# Side-chain swaps in a minibinder against 6-carboxy-5,6,7,8-tetrahydropterin synthase

A phenylalanine on a β-strand, beside a helix, marked the site modelled here on bacterial 6-carboxy-5,6,7,8-tetrahydropterin synthase. A 93-residue minibinder lay across this ring and its neighbours. All structures and outcomes below were computed by structure prediction, and no binding was measured.

Target sequence: MKQYISRRVEIDLGHRVMDERFKCYSIHGHRASVHMTFEFSNQSEIGYCIDFKEIKRVGAQWIDDKFDHGFAANPKDKFVIEACQKTNSKYYLMSLNGKDNYCNPTAENISREIFLALEILFEDYPGLKIHRLRFYETPNCWIDTEVSSILPAERENFLSVRGEEVRQYAKEKGRLEYDIRKVK

Starting binder: GGEFAEAAEELYEEAAAQIDEAMEEALEEIDDDEDREELDELYDAARRQLDLVHDYFLNDDDPDPWLLRQFMKFVVASFVHDIRRVRRRRRRR

Computed backbone of the complex, before any changes:
């Protein structure tokens, strides 16, 4: 039987979208809510999902570290990147220079970016798998990402650009020790 | 030109006041010398970053006031987040 567990992360994010057809930019700053839903199968001896705290410690923390109080930027957006570098401000370069405009930090693309990162962050957690990422642009408007939302080329590109970085992050966090021999 | 510089100064002063107030509140709660030294380092970094943001936008050829406000907002929010981490650590001692 499959069960699902969810955790919410609130971030304050600026993102700037480039439209190269018209050489114009739009920039948005807002508080976004990110809901991570994981499929899990492992429970402690007394019935708790054994990885529940790891979702916060590793997954939520990665989202906070990379996005909260910072700018998501298209790698081609030289202005925002320079501004952040010169001001020592936090920014996240979108990992895809894929087909069309996947590099733009739209809600759709950020949701896929986070989903892919979570897959890697938890790849060594048996019985735990990211099932859905829900990114709220507003309380009434959200984007859902699932495994079918991601093209193989997007996955391959994300892995080549950021896979090592995300794996290193997970390695530095380590895995919280539970007695998994008593999993029910 | 001058209109932007006036708006930028107003934003800078507001952000600086928020940083200073948050620092004063934290120092009222924290007596530990190592924690106070960490607070001082965080404060100095935040004020330096605020100065960098202010200077960068004043020297920009076509400055965007909305973007300046967002950068300064994030400087303040990051500082507040950092000092809250130090304050929460105290409760575990």
């Amino acid at each position: 039987m499959k069960q699902y567990i969810s955790r919410r992360v609130e971030i304050d994010l600026g993102h700037r979208v480039m439209d190269e057809r018209f050489k114009c930019y739009s920039i948005h700053g807002h508080r976004a809510s990110v809901h991570m839903t994981f499929e899990f199968s492992n429970q402690s001896e007394i019935g708790y999902c054994i990885d529940f705290k790891e979702i916060k410690r590793v997954g939520a923390q990665w989202i906070d570290d990379k996005f909260d109080h910072g700018f998501a930027a298209n790698p081609k957006d030289k202005f925002v990147i320079e501004a952040c570098q010169k001001t020592n401000s936090k920014y996240y370069l979108m990992s895809l220079n894929g087909k069309d405009n996947y590099c733009n930090p739209t809600a759709e693309n950020i949701s896929r970016e986070i989903f892919l990162a979570l897959e890697i962050l938890f790849e060594d957690y048996p019985g735990l798998k990211i099932h859905r990422l829900r990114f709220y642009e507003t309380p009434n408007c959200w984007i859902d990402t699932e495994v079918s939302s991601i093209l193989p080329a997007e996955r391959e590109n994300f892995l080549s650009v950021r896979g090592e970085e995300v794996r290193q992050y997970a390695k530095e966090k380590g895995r919280l020790e539970y007695d998994i021999r008593k999993v029910k | 030109g001058g209109e932007f510089a006036e708006a930028a100064e107003e934003l800078y002063e507001e952000a600086a006041a928020q940083i200073d107030e948050a620092m004063e509140e934290a120092l009222e709660e924290i007596d530990d010398d190592e924690d106070r030294e960490e607070l001082d380092e965080l404060y100095d970094a935040a004020r330096r970053q605020l100065d960098l943001v202010h200077d960068y936008f004043l020297n920009d050829d076509d400055p965007d006031p909305w973007l300046l406000r967002q950068f300064m907002k994030f400087v303040v929010a990051s500082f507040v987040h950092d000092i809250r981490r130090v304050r929460r650590r105290r409760r575990r001692r």

Binder helix 2 met the target helix and loop spanning Ala83 to Ser89, while helix 3 covered the strands around target Phe71. The binder also had a phenylalanine at position 71. Each candidate was compared with the baseline, the best design up to that point.

## Q49L

Q49L, in binder helix 2, had a strongly negative predicted effect. Gln49 had hydrogen-bonded to target Ser89 and the backbone of Thr87 and Asn88. Leucine cannot make these bonds, which may explain why the candidate could not be placed reliably.

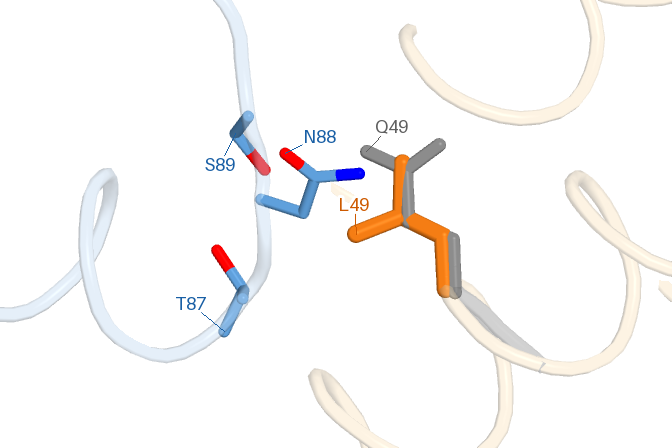
Q49L overlaid on the baseline pose, with the old side chain gray, the new one orange, and target Thr87, Asn88 and Ser89 blue. These views use one predicted model apiece and draw its polar contacts as dashes; some don't hold up in repeat predictions, and the text doesn't count them.

## V53N

Predicted affinity was lower with V53N. Both side chains rested against target Thr87 from helix 2, but the pose shifted, perhaps because a polar amide suited this contact less well. Binder Gln49 lost its bond to target Asn88, and binder Asp60 approached the like-charged target Glu82. Binder Trp66 also traded target His28 and Gly29 for Tyr25.

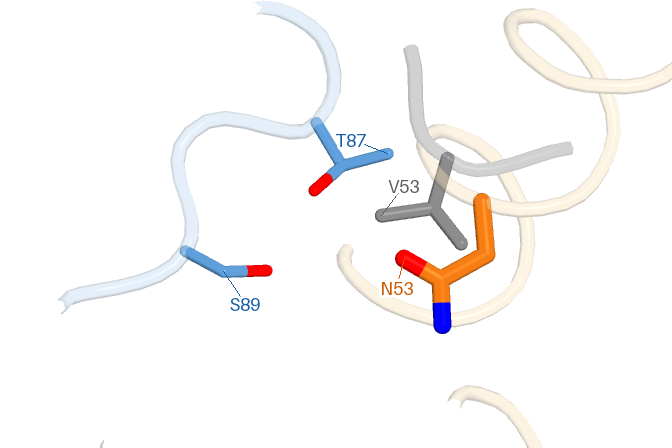
V53N beside target Thr87 and Ser89.

## L52I/Y56R/K73R/A77S

L52I/Y56R/K73R/A77S gave much lower predicted affinity. In helix 2, Leu52 had touched target Thr87, and Tyr56 had covered Ala83, Lys86 and Thr87. In helix 3, Lys73 had formed a salt bridge with target Asp12, and Ala77 had met His69. No dependable complex emerged. Arginine may have been repelled by target Lys86, but no swap was tested alone.

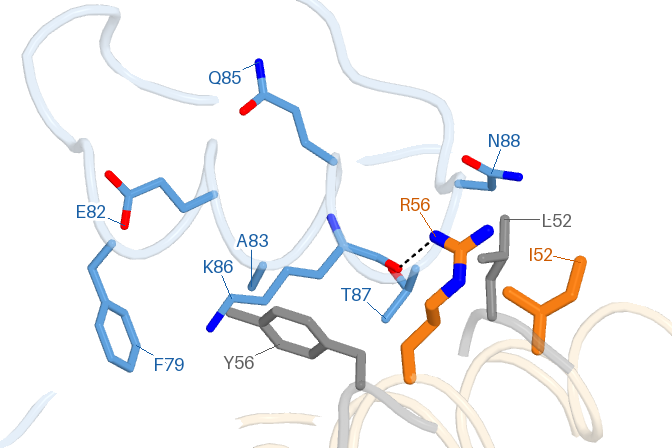
Y56R and L52I with target Phe79, Ala83, Lys86 and Thr87.

## L52F/D60A/Q70L/F71L

The predicted effect of L52F/D60A/Q70L/F71L was strongly negative. Binder Phe71 had occupied a pocket formed by target Phe71, Ala83, Cys84 and Ser89. Binder Gln70 had contacted the same target ring, Leu52 had met Thr87, and loop residue Asp60 had grazed target Phe79. The binding mode became uncertain, possibly through an underfilled pocket or crowding at Thr87.

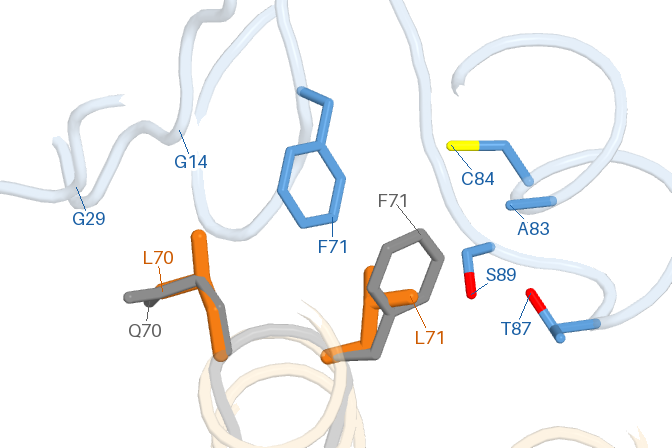
F71L and Q70L overlaid on the baseline pose near target Gly29, Phe71, Ala83 and Cys84.

## Q49F

Q49F lowered predicted affinity sharply and left no credible pose. Like leucine, phenylalanine offered no side-chain hydrogen bonds to the target loop at Asn88 and Ser89, suggesting that hydrophobic bulk could not replace the amide.

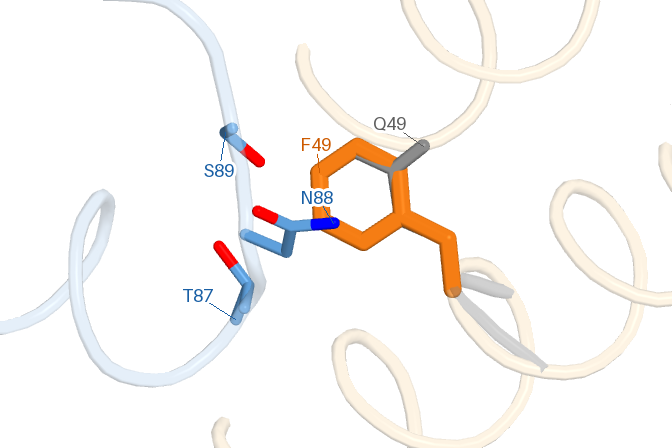
Q49F overlaid on the baseline pose beside target Thr87, Asn88 and Ser89.

## L52Y

With L52Y, the predicted effect was large and negative. Binder Leu52 had leaned on target Thr87, whereas the tyrosine candidate had no well-defined placement. A rigid ring may have been too bulky between the two helices, consistent with the earlier candidate containing L52F.

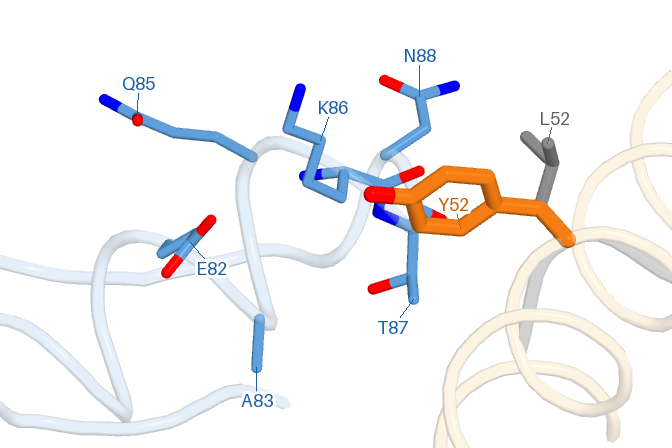
L52Y overlaid on the baseline pose near target Ala83, Lys86, Thr87 and Asn88.

## A77G

A77G had a positive predicted effect and entered the baseline. Ala77 in helix 3 had pressed against target His69, which glycine only brushed, and the salt bridge from binder Lys73 to target Asp12 disappeared. These losses did not explain the gain, although removing the methyl group may have eased a tight approach.

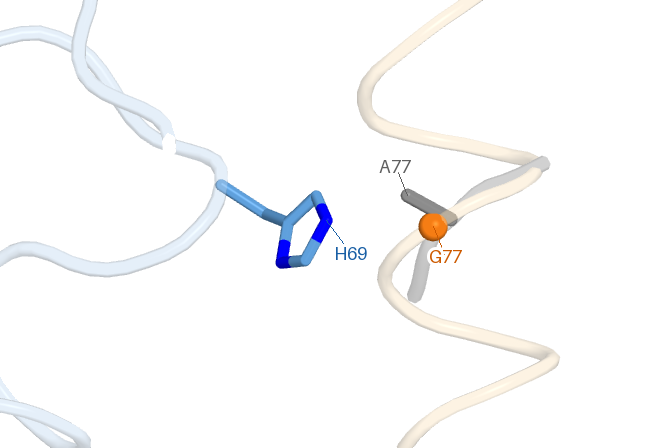
A77G opposite target His69.

## Y56F/D64S/F71M/F74M

Y56F/D64S/F71M/F74M left predicted affinity lower than that of the new baseline. Binder Phe56 additionally reached target Phe79, while D64S removed a faint loop contact with target Ile27. Met71 no longer touched target Ser89, and Met74 lost target Gly14 and Gly70. New contacts, including those from binder Gly77 and Ser78 to target His69, did not compensate. Flexible methionines may have fitted less well than rings, though their contribution was not isolated.

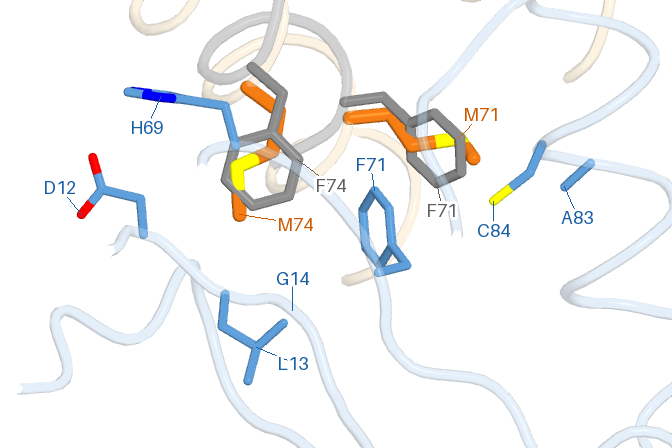
F74M and F71M among target Asp12, Gly14, His69, Phe71 and Cys84.

## F71Y

Predicted affinity was far lower after F71Y, and the complex could not be modelled with confidence. The swap added only a hydroxyl to helix 3. The largely nonpolar pocket around target Phe71, Ala83 and Cys84 probably lacked the room or a suitably placed partner for it.

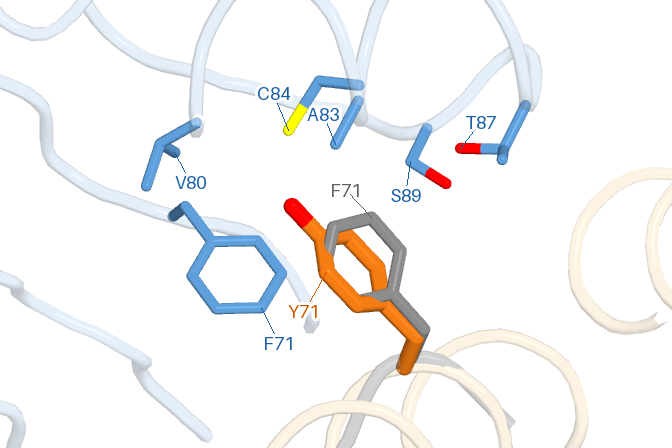
F71Y overlaid on the baseline pose among target Phe71, Val80, Ala83, Cys84 and Ser89.

## Q49V/W66L/F71Y/H81L

A strongly negative predicted effect followed Q49V/W66L/F71Y/H81L. In the baseline, Gln49 had bonded to target Asn88 and Ser89, Trp66 had covered target Ile27, His28 and Gly29, and His81 had hydrogen-bonded to target Asp64. The candidate had no reliable pose. Since F71Y alone had done likewise, little could be inferred about the other swaps.

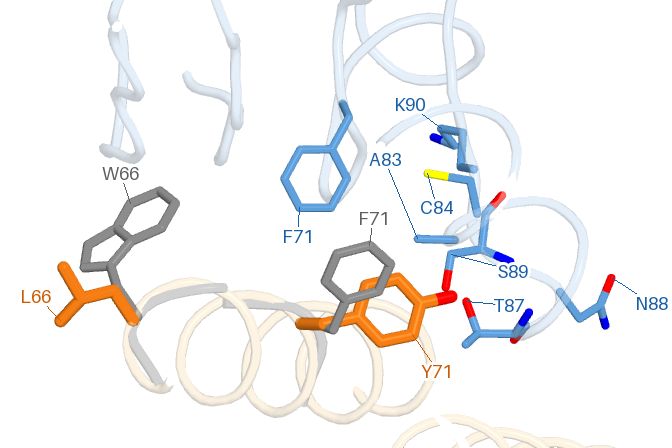
F71Y and W66L overlaid on the baseline pose, with target Phe71, Ala83, Cys84 and Ser89.

## F74L

F74L produced much lower predicted affinity. From helix 3, Phe74 had spanned target Asp12, Leu13, Gly14, His69, Gly70 and Phe71. Leucine stayed on this patch but lost Leu13 and Gly14. Glycines leave strand backbone exposed, and a broad, flat ring probably covered that surface better than a branched side chain.

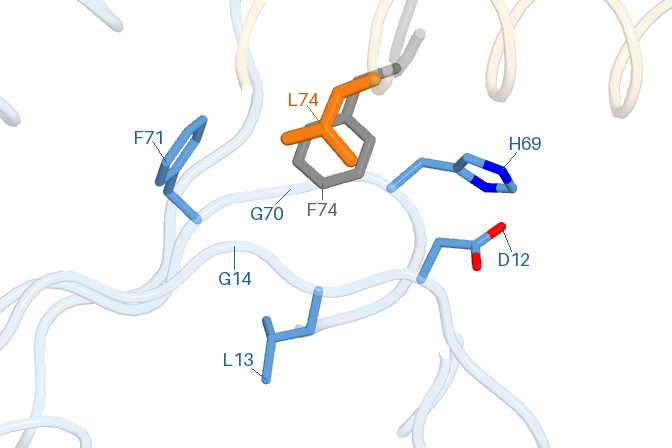
F74L over target Asp12, Leu13, Gly14, His69, Gly70 and Phe71.

## Y56F

On its own, Y56F gave higher predicted affinity and joined A77G in the baseline. The ring kept target Ala83, Lys86 and Thr87 and gained Phe79, against which binder Asp60 also settled. Removing the hydroxyl plausibly suited this nonpolar neighbour. The earlier loss with Y56F/D64S/F71M/F74M therefore probably arose from the accompanying swaps.

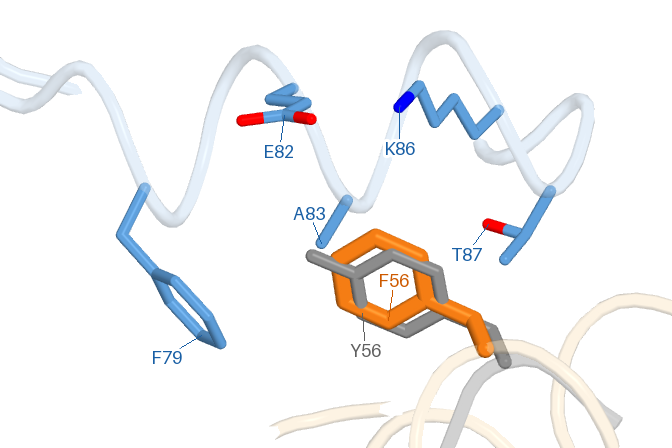
Y56F against target Phe79, Glu82, Ala83, Lys86 and Thr87.

## D62E

D62E left predicted affinity essentially unchanged, and the baseline stood. Neither acid made a lasting target contact from this binder loop, so the extra methylene presumably had little to act on.

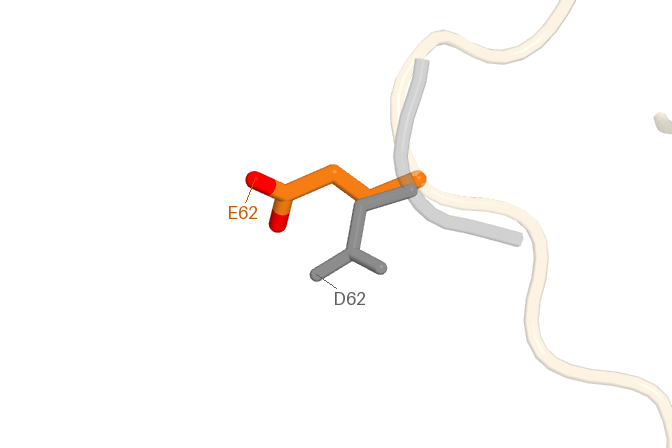
D62E, with no target residue near enough to be drawn.

## D62E/Q70L/S78G/F79L

The predicted effect of D62E/Q70L/S78G/F79L was positive, and all four swaps were carried forward. Gln70 in helix 3 had contacted target Phe71, whereas leucine also reached Ile27 and Gly29. Binder Gly78, like the serine before it, only skimmed target His69, and binder positions 62 and 79 made no persistent contact. A hydrogen bond from binder His81 to target Asp64 reappeared. Broader hydrophobic packing by Leu70 was a plausible cause, but no candidate isolated it.

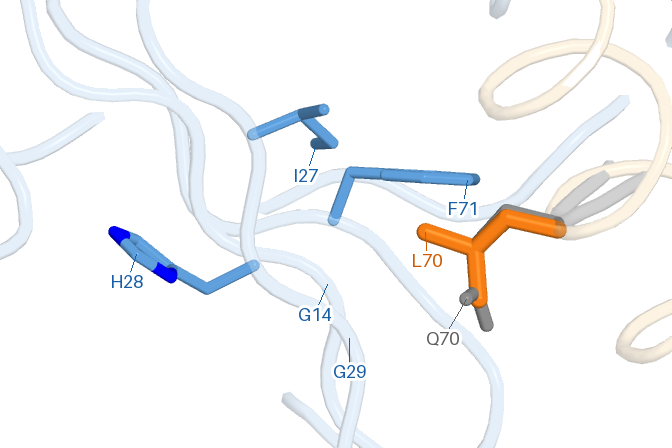
Q70L among target Gly14, Ile27, His28, Gly29 and Phe71.

## Q49M/F56Y/F71W/F74Y

Q49M/F56Y/F71W/F74Y lowered predicted affinity greatly, leaving the binder's position unresolved. It removed the amide bonded to target Asn88 and Ser89, restored the hydroxyl near target Phe79, and enlarged both binder rings that met target Phe71. Lost hydrogen bonds and crowding could each have contributed.

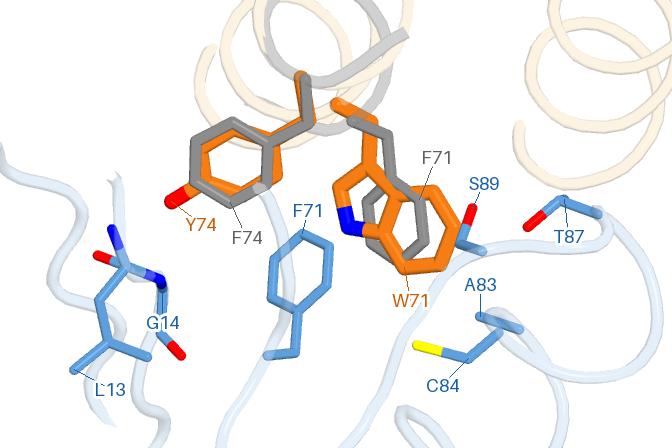
F74Y and F71W overlaid on the baseline pose near target Leu13, Gly14, Phe71 and Cys84.

## H81K

The predicted effect of H81K was about neutral, and the swap was not kept. His81 in helix 3 had hydrogen-bonded to target Asp64, while lysine formed salt bridges with Asp64 and Asp68. The cost of desolvating and ordering a flexible charged side chain may have offset the attraction.

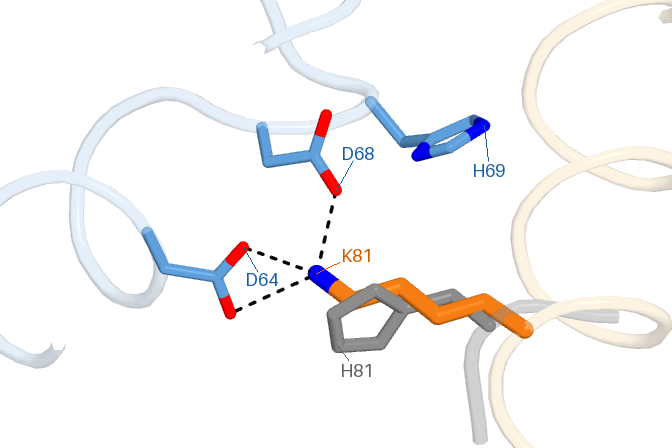
H81K beside target Asp64, Asp68 and His69.

## Y56F/D62E/Q70L/A77G/S78G/F79L

The best design overall combined A77G, Y56F and D62E/Q70L/S78G/F79L. Its predicted affinity was much higher than that of the starting binder, and its interface was modelled confidently.

Final binder: GGEFAEAAEELYEEAAAQIDEAMEEALEEIDDDEDREELDELYDAARRQLDLVHDFFLNDDEPDPWLLRLFMKFVVGGLVHDIRRVRRRRRRR

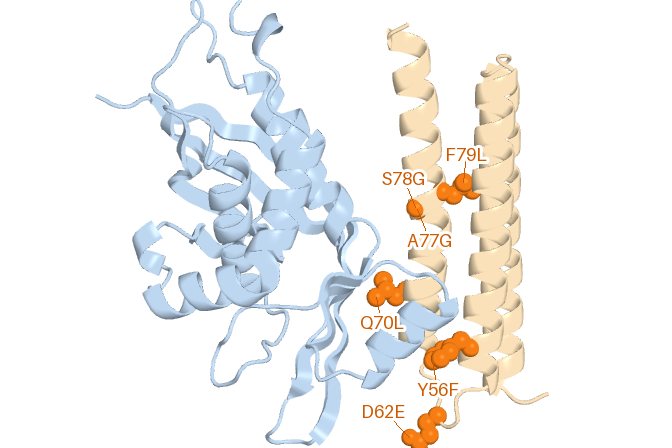
The final complex, with the target pale blue, the binder pale orange, and side chains that differ from the start as orange spheres.

## What the predictions favored

Along the target helix and loop, the predictions favored a hydrogen-bonding glutamine at binder position 49, aliphatic Leu52 and Val53 against target Thr87, and phenylalanine rather than tyrosine at 56. In helix 3, they favored phenylalanine both at 71, in the pocket between target helix and strand, and at 74, over the flat strand surface. Glycine was preferred to alanine at 77, opposite target His69. Binder Leu67 and Leu70 covered target Ile27, although Leu67 was never varied and Leu70 was supported only as part of a group.

The swaps to avoid, by these predictions, were hydrophobic replacements at binder position 49, aromatic bulk at 52, asparagine at 53, an added hydroxyl at 71 and a smaller aliphatic side chain at 74. A longer acid at 62 or new salt bridges from 81 were tolerated but brought no predicted gain on their own.